Substitutions in a 64-residue minibinder against a LUD domain-containing protein

The target is a LUD domain-containing protein from Peptoniphilus, and the sequence shown may be only one domain of it.

Target sequence: MKNGFISEIFETGAEARDYFMNFIKPGRTVAVAGSVTLEELDIYNSLKEKGADVSMHWLDRDYQSSMMKSHMADFFVTSANAVTEDGQILMVDYYGNRISAVTFGKKKVFFFVGRNKVVTDVNSGFNRSLIIAQPQNFKRMELESLKKNMRLDFDRQEDTNIMELTLKHGPKFQDTYVFLINEDLGY

Starting binder sequence: HSPEEERRARKARALLEELRRELAALEASDDGSDGEAHRREVGDMRHLVGFVRFIYLQELARLQ

A model of the two together, with the target as the first chain:
């Protein structure tokens, strides 16, 4: 079965990051998702060093302006919540920014996926997100809010997985890359 | 066939062979101390093998 993804395999995250940077020319507009996988790979800083015009909606007090810049960017870089053995990409979202970016409007979308994200099927993948990933992500966001003396946008875990996406095929007119990394990344 | 498609097929085959060897070794190792953790690790490795096999078969189909 063809899924329209361009799948690349790497032994390490550093190899995947270095390969990804070959797509980046100075001035390229790139939106970066909030993701522990991408933080562990230092994607944001690597893009800035390459001269990309990088946006990350997460950090700006004027988040709506930052979200619009991310919406208009040419490339989007993200992780997946899971991938199934038969090649489906699973995502959960709260703000809708990741689901919208991977489905429409980008020239290229890049998924960085650690080996720990592979699941047997769709139900297993969304259960993994609910049971394993969401509690850890909520705890991380809670700690960051305390450091910044800011209130969370959402109540406890139930509000953070309000959108689910199963992507069975890369969208037409979009290059969709899946980088499988033979390391555990994120959660 | 393009060189990129052949390269991806070779990498997928190589990783698939590596993971199958790792899985076989994992299935053969049993220290008896934590059967649930071991079964989970075996299961996770099997899922990974399955996905890499899927990638390999996709690349083979492109090389026709």
């Amino acid at each position: 079965m063809k899924n329209g993804f361009i799948s690349e395999i790497f032994e390490t995250g550093a190899e995947a990051r270095d390969y990804f940077m070959n797509f980046i020319k100075p001035g390229r507009t790139v939106a970066v998702a909030g993701s522990v996988t991408l933080e562990e790979l230092d994607i944001y800083n690597s893009l800035k060093e390459k001269g990309a015009d990088v946006s990350m909606h997460w950090l700006d007090r004027d988040y709506q302006s930052s979200m619009m810049k991310s919406h208009m960017a040419d490339f989007f870089v993200t992780s997946a919540n899971a991938v199934t053995e038969d090649g489906q990409i699973l995502m959960v979202d709260y703000y809708g920014n990741r689901i919208s970016a991977v489905t429409f409007g980008k020239k290229k979308v890049f998924f960085f996926v650690g080996r720990n994200k592979v699941v047997t099927d769709v139900n297993s993948g969304f259960n993994r997100s609910l049971i394993i990933a969401q509690p850890q992500n909520f705890k991380r966001m809670e700690l960051e809010s305390l450091k910044k003396n800011m209130r969370l946008d959402f109540d406890r875990q139930e509000d953070t997985n309000i959108m689910e996406l199963t992507l069975k095929h890369g969208p037409k007119f979009q290059d969709t890359y899946v980088f499988l990394i033979n390391e555990d990344l994120g959660y | 066939h393009s060189p990129e498609e052949e390269r991806r097929a070779r990498k997928a085959r190589a990783l698939l062979e590596e993971l199958r060897r790792e899985l076989a070794a994992l299935e053969a190792s049993d220290d008896g101390s934590d059967g649930e953790a071991h079964r989970r690790e075996v299961g996770d490795m099997r899922h990974l093998v399955g996905f890499v096999r899927f990638i390999y078969l996709q690349e083979l189909a492109r090389l026709q």

Every structure and every effect described here was computed by scoring modelled interfaces; nothing was measured in an experiment.

The first step made two substitutions, L15Y on the binder's first helix and F51Y on its second. L15 had packed against the target's I9, while F51 sat among the target's V83, E85, G87, V118 and L180. The modelled interface improved, and both changes were carried forward. Y15 still covered I9 but also reached F10 and E11, with hydrogen bonds to the side chain and the backbone of E11. Y51 kept all the neighbours F51 had. Elsewhere, K11 gained a salt bridge with the target's E8. A tyrosine can pack and hydrogen bond at once, which probably suits the edge where I9 meets E11, but this step alone cannot divide the credit between the two changes.

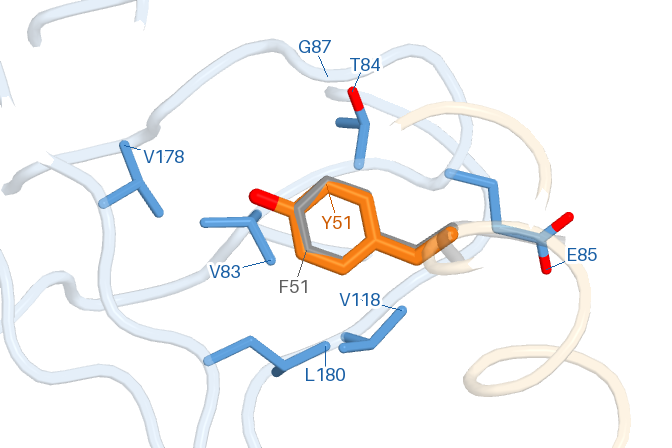
Close-up of F51Y, with the old side chain in gray, the new one in orange and target residues including V83, E85, G87, V118 and L180 in blue. Throughout, dashed lines are the polar contacts of just the one model drawn; some don't hold up in repeat predictions, and the text doesn't count them.

Next came V52Y on the second helix, beside Y51. V52 was a small contact against the target's I9. The variant scored far below the running best, which stayed as it was. The model no longer placed the binder with confidence, so there were no new contacts to read. The likely problem is size: a tyrosine needs much more room than a valine.

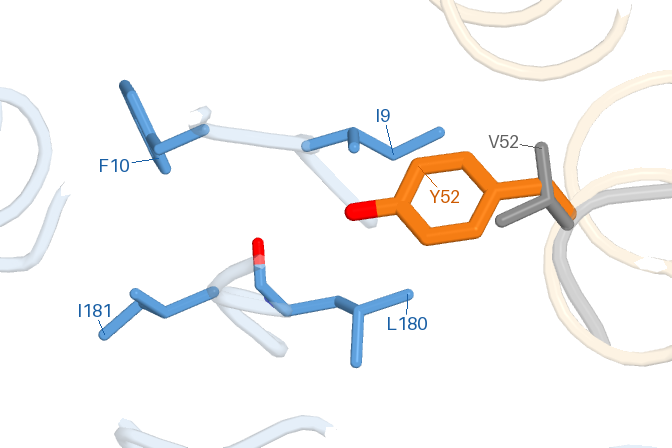
Close-up of V52Y, laid onto the earlier design's pose, with the target's I9, F10, L180 and I181.

The third step was K11I, in the middle of the first helix. K11 made a salt bridge with the target's E8 and a hydrogen bond to the backbone of I9. Predicted binding was sharply reduced, and the lysine was kept. No trustworthy pose came back for this variant either. Isoleucine has neither a charge nor a hydrogen-bonding group in its side chain, so it could replace neither interaction.

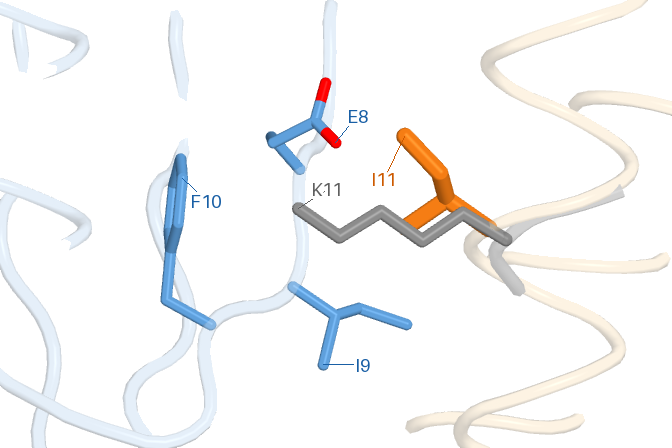
Close-up of K11I, laid onto the earlier design's pose, with the target's E8, I9 and F10.

Position 11 was then changed again, this time as K11Y together with G50S. The lysine's contacts were the same as before, and G50, on the second helix, had only a marginal contact with the target's E85. The pair came out far behind in the prediction and was dropped, again without a reliable placement. Tyrosine can hydrogen bond but carries no positive charge to pair with E8, which may be the main loss. The share due to G50S is unknown.

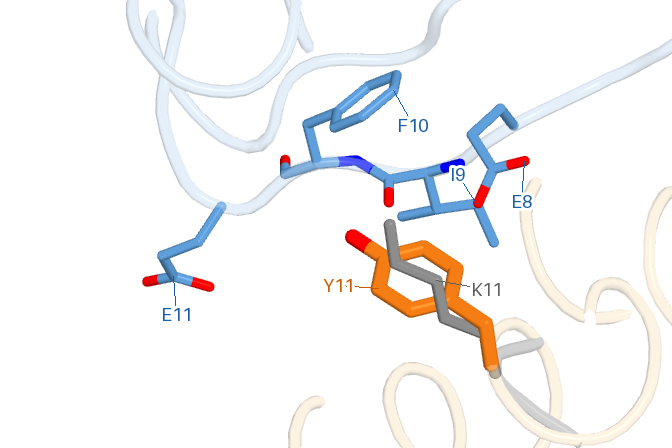
Close-up of K11Y, laid onto the earlier design's pose, with the target's E8, I9, F10 and E11.

F54Q followed, on the second helix, where F54 had packed against the target's N3, D86 and G87. This substitution was predicted to boost binding, and it joined the running best. Q54 stayed against D86 and G87 but let go of N3. Further along the helix, I55 now also touched the target's L180, and E59 gained a hydrogen bond to the backbone of S7. A polar side chain is probably more at ease than a phenylalanine ring beside a charged aspartate.

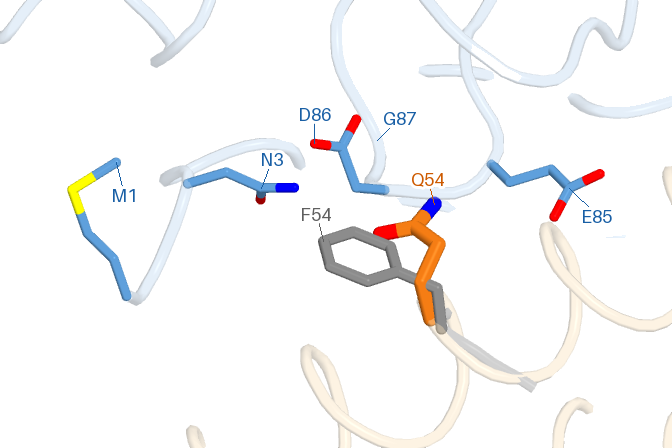
Close-up of F54Q, with the target's M1, N3, E85, D86 and G87.

The sixth step was E4Q, near the start of the first helix. E4 hydrogen bonded to the target's Y19, though it also sat close to E8, which carries the same negative charge. The interface deteriorated badly in the model, and E4 was retained. The pose was too uncertain to interpret. This is not easily explained by the contacts, since glutamine is similar in size, can also hydrogen bond, and would have removed the repulsion with E8.

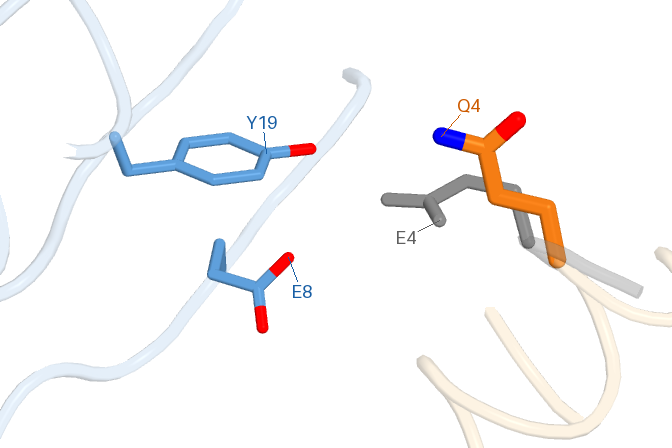
Close-up of E4Q, laid onto the earlier design's pose, with the target's E8 and Y19.

E4V tested the same position with a greasy side chain in place of the acid that touched Y19 and E8. It too scored far below the running best and was set aside, with no dependable pose. Valine cannot hydrogen bond through its side chain, and like glutamine it is uncharged, so the loss of the negative charge is common to both failures.

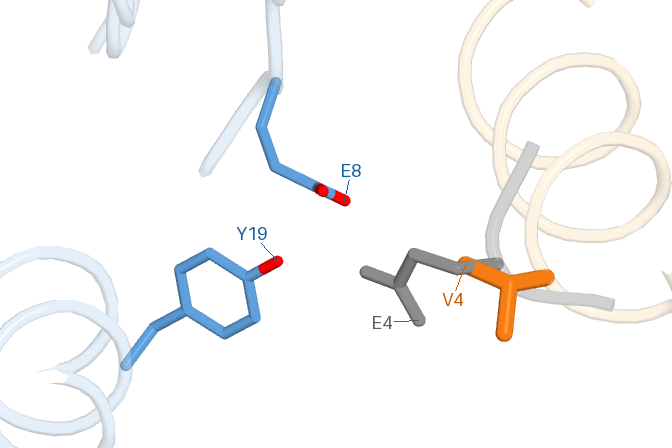
Close-up of E4V, laid onto the earlier design's pose, with the target's E8 and Y19.

In L48H, the substitution fell on the second helix, where L48 packed against the target's R115 and L180. Binding was predicted to be greatly diminished, so the leucine stayed. The model gave no clear placement for the histidine. A more polar ring is probably a poorer partner for L180 than a leucine.

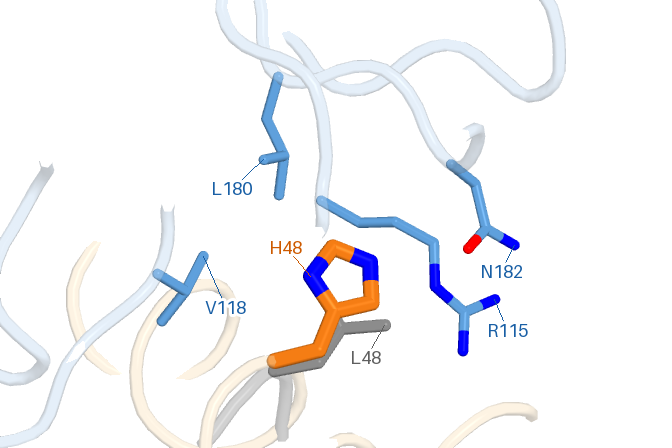
Close-up of L48H, laid onto the earlier design's pose, with the target's R115, V118, L180 and N182.

Y15L reversed one half of the first step while leaving Y51 and Q54 in place. Y15 was packing against the target's I9, F10 and E11 and hydrogen bonding to E11. The reversal fell far behind the running best, and the tyrosine was kept. Confidence in the pose was lost as well. Leucine can pack but cannot form those hydrogen bonds, a plausible reason for the drop. Here the effect of position 15 stands alone, and in this background it is large.

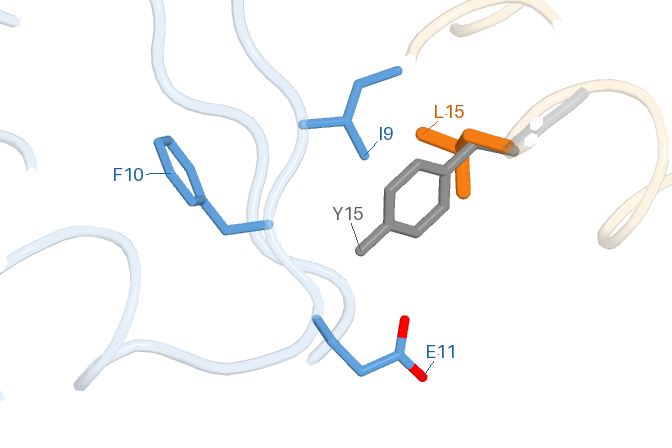
Close-up of Y15L, laid onto the earlier design's pose, with the target's I9, F10 and E11.

Further down the first helix, E18R replaced a glutamate that had no steady contact in the running best, although in the starting design it had sat near the target's E11, acid against acid. The change came out ahead in the prediction and was carried forward. R18 formed a salt bridge with E11. Opposite charges attract, and that simple exchange is the likely source of the gain.

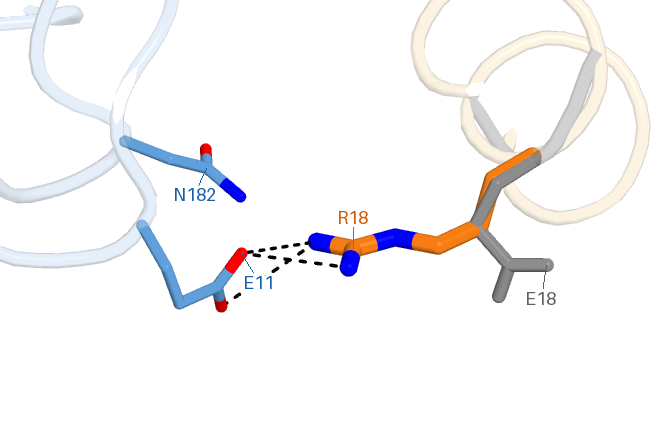
Close-up of E18R, with the target's E11 and N182.

A12E and R62N were tried together. A12, on the first helix, only grazed the target's I9. R62, near the end of the second, hydrogen bonded to the backbone of G4 and F5 and packed against I6. The pair was predicted to weaken binding severely, and neither change was kept. No confident arrangement emerged. Asparagine is much shorter than arginine and may not reach the same backbone, but the harm cannot be split between the two positions.

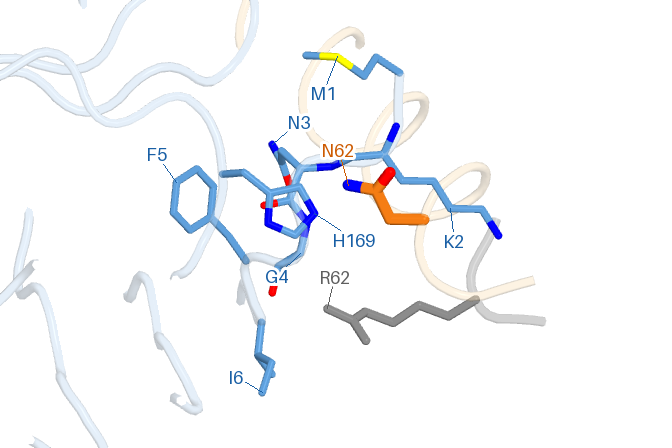
Close-up of R62N, laid onto the earlier design's pose, with target residues including K2, G4, F5 and I6.

Another pair followed on the second helix, L48W with Y51F. L48 was now resting on the target's R115 alone, and Y51 still lay among V83, E85, G87, V118 and L180. The modelled interface was far worse, and both original residues stayed. This time the contacts could be read. W48 touched R115, V118, L180, I181 and N182, more than the leucine had, while F51 gained T84 and lost G87. Meanwhile E4 lost its hydrogen bond to Y19, and Y15 lost the one to the side chain of E11. The bulk of tryptophan may have shifted the first helix's contacts, though the pairing leaves that unproven.

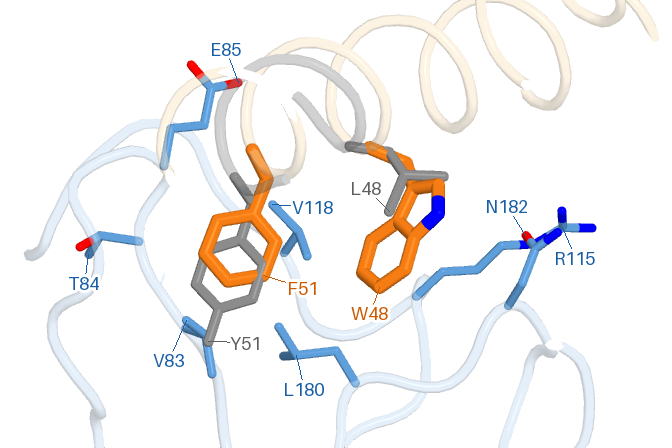
Close-up of L48W and Y51F, with target residues including V83, R115, V118, L180 and N182.

K11V was combined with Q54S. K11 held its salt bridge with the target's E8 and its hydrogen bond to the backbone of I9, and Q54 packed against D86 and G87. The double change scored far below the running best and was discarded, leaving no pose worth reading. Valine, like the isoleucine and tyrosine tried earlier, has no positive charge to offer E8. Whether serine at 54 added to the damage cannot be told.

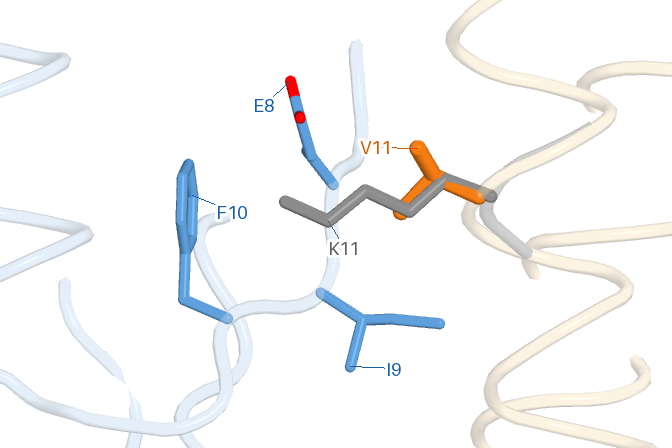
Close-up of K11V, laid onto the earlier design's pose, with the target's E8, I9 and F10.

Y51V then tested position 51 alone, taking away a ring that touched V83, E85, G87, V118 and L180. Predicted binding was reduced, clearly but less drastically than in many other steps, and Y51 remained. V51 touched only V118, and the neighbouring Q54 lost its contact with G87. Valine is probably too small to cover the patch that the tyrosine filled.

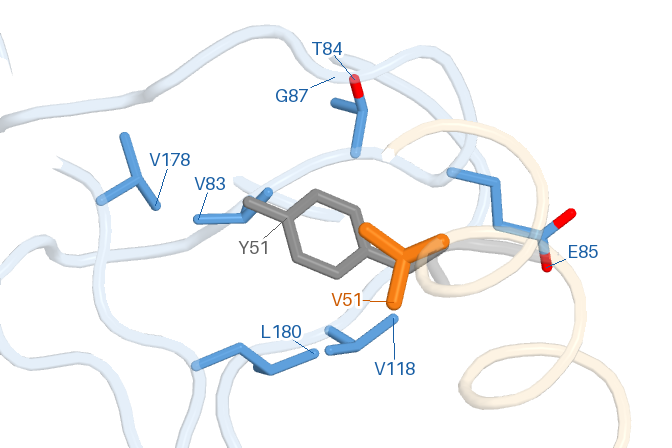
Close-up of Y51V, with target residues including V83, E85, G87, V118 and L180.

Position 4 came up again as E4D, which shortened the acid that hydrogen bonded to the target's Y19 and sat near E8. Predicted binding was essentially unchanged, so the running best kept its glutamate. D4 had no steady contact with the target, while L48 regained L180. Since aspartate keeps the negative charge that glutamine and valine lack, the charge may matter more here than the hydrogen bond to Y19.

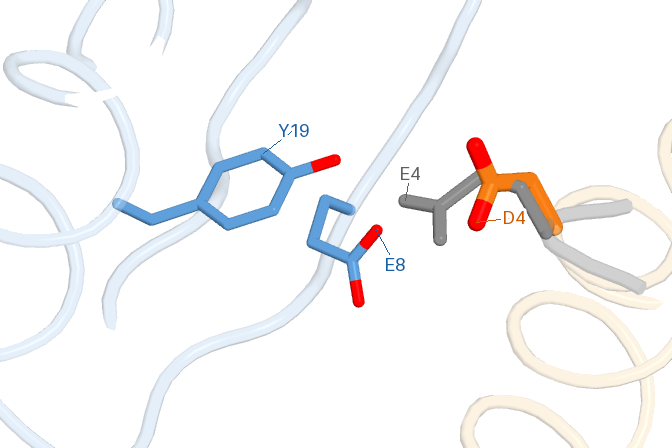
Close-up of E4D, with the target's E8 and Y19.

Y51W and E59R were introduced together on the second helix. Y51 had its usual neighbours around V83 and V118, and E59 hydrogen bonded to the backbone of the target's S7. The result was far behind the running best, and both were rejected. The model could not settle on a pose. Tryptophan is bulkier than tyrosine, and arginine reverses the charge at 59, so either could be responsible.

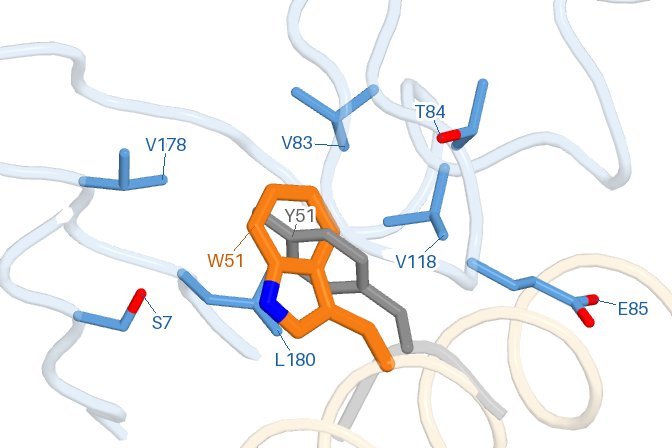
Close-up of Y51W, with target residues including S7, V83, E85, V118 and L180.

The best design overall therefore carries L15Y, F51Y, F54Q and E18R, and its modelled interface is predicted to be far better than the starting one.

Best binder sequence: HSPEEERRARKARAYLERLRRELAALEASDDGSDGEAHRREVGDMRHLVGYVRQIYLQELARLQ

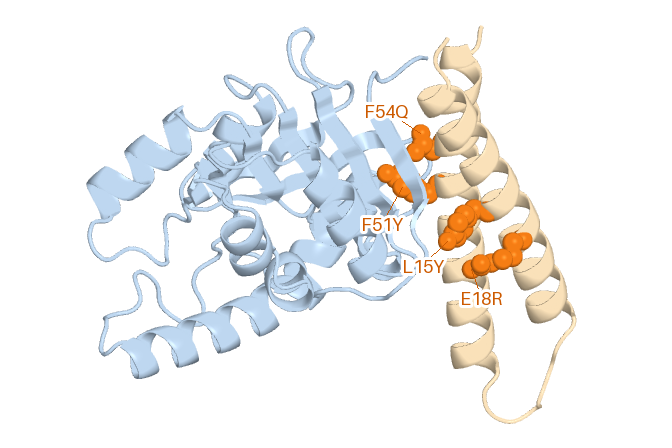
The whole complex, with the target in pale blue, the binder in pale orange and the side chains that differ from the start as orange spheres.

For this target, the predictions favor a first helix that answers the acids E8 and E11 with positive charge. K11 is the clearest case: isoleucine, tyrosine and valine there all did far worse, although two of them came with a partner change. R18 improved on a glutamate by pairing with E11. Position 15 wants a side chain that both packs and hydrogen bonds, and tyrosine was strongly preferred to leucine once the other early gains were in place. Position 4 is the exception to the charge rule, since it seems to need an acid of either length even though E8 is close by.

On the second helix, position 51 favors a tyrosine broad enough to span V83 to L180. Valine was too little, while phenylalanine and tryptophan were tried only alongside other changes and remain unsettled. Leucine is the safest choice at 48, as histidine did far worse and tryptophan failed as part of a pair. Position 52 should stay small, and 54 favors a polar glutamine over phenylalanine beside D86. E59 and R62 appear useful for their hydrogen bonds to the backbone of the target's first strand and the loop before it, but both were tested only in pairs.

The things to avoid are uncharged side chains at 4 and 11, an acid facing E11, and a bulky ring at 52. It is also unwise to judge a substitution by its own contacts alone: the tryptophan at 48 touched more of the target, yet the design carrying it was predicted to be far worse.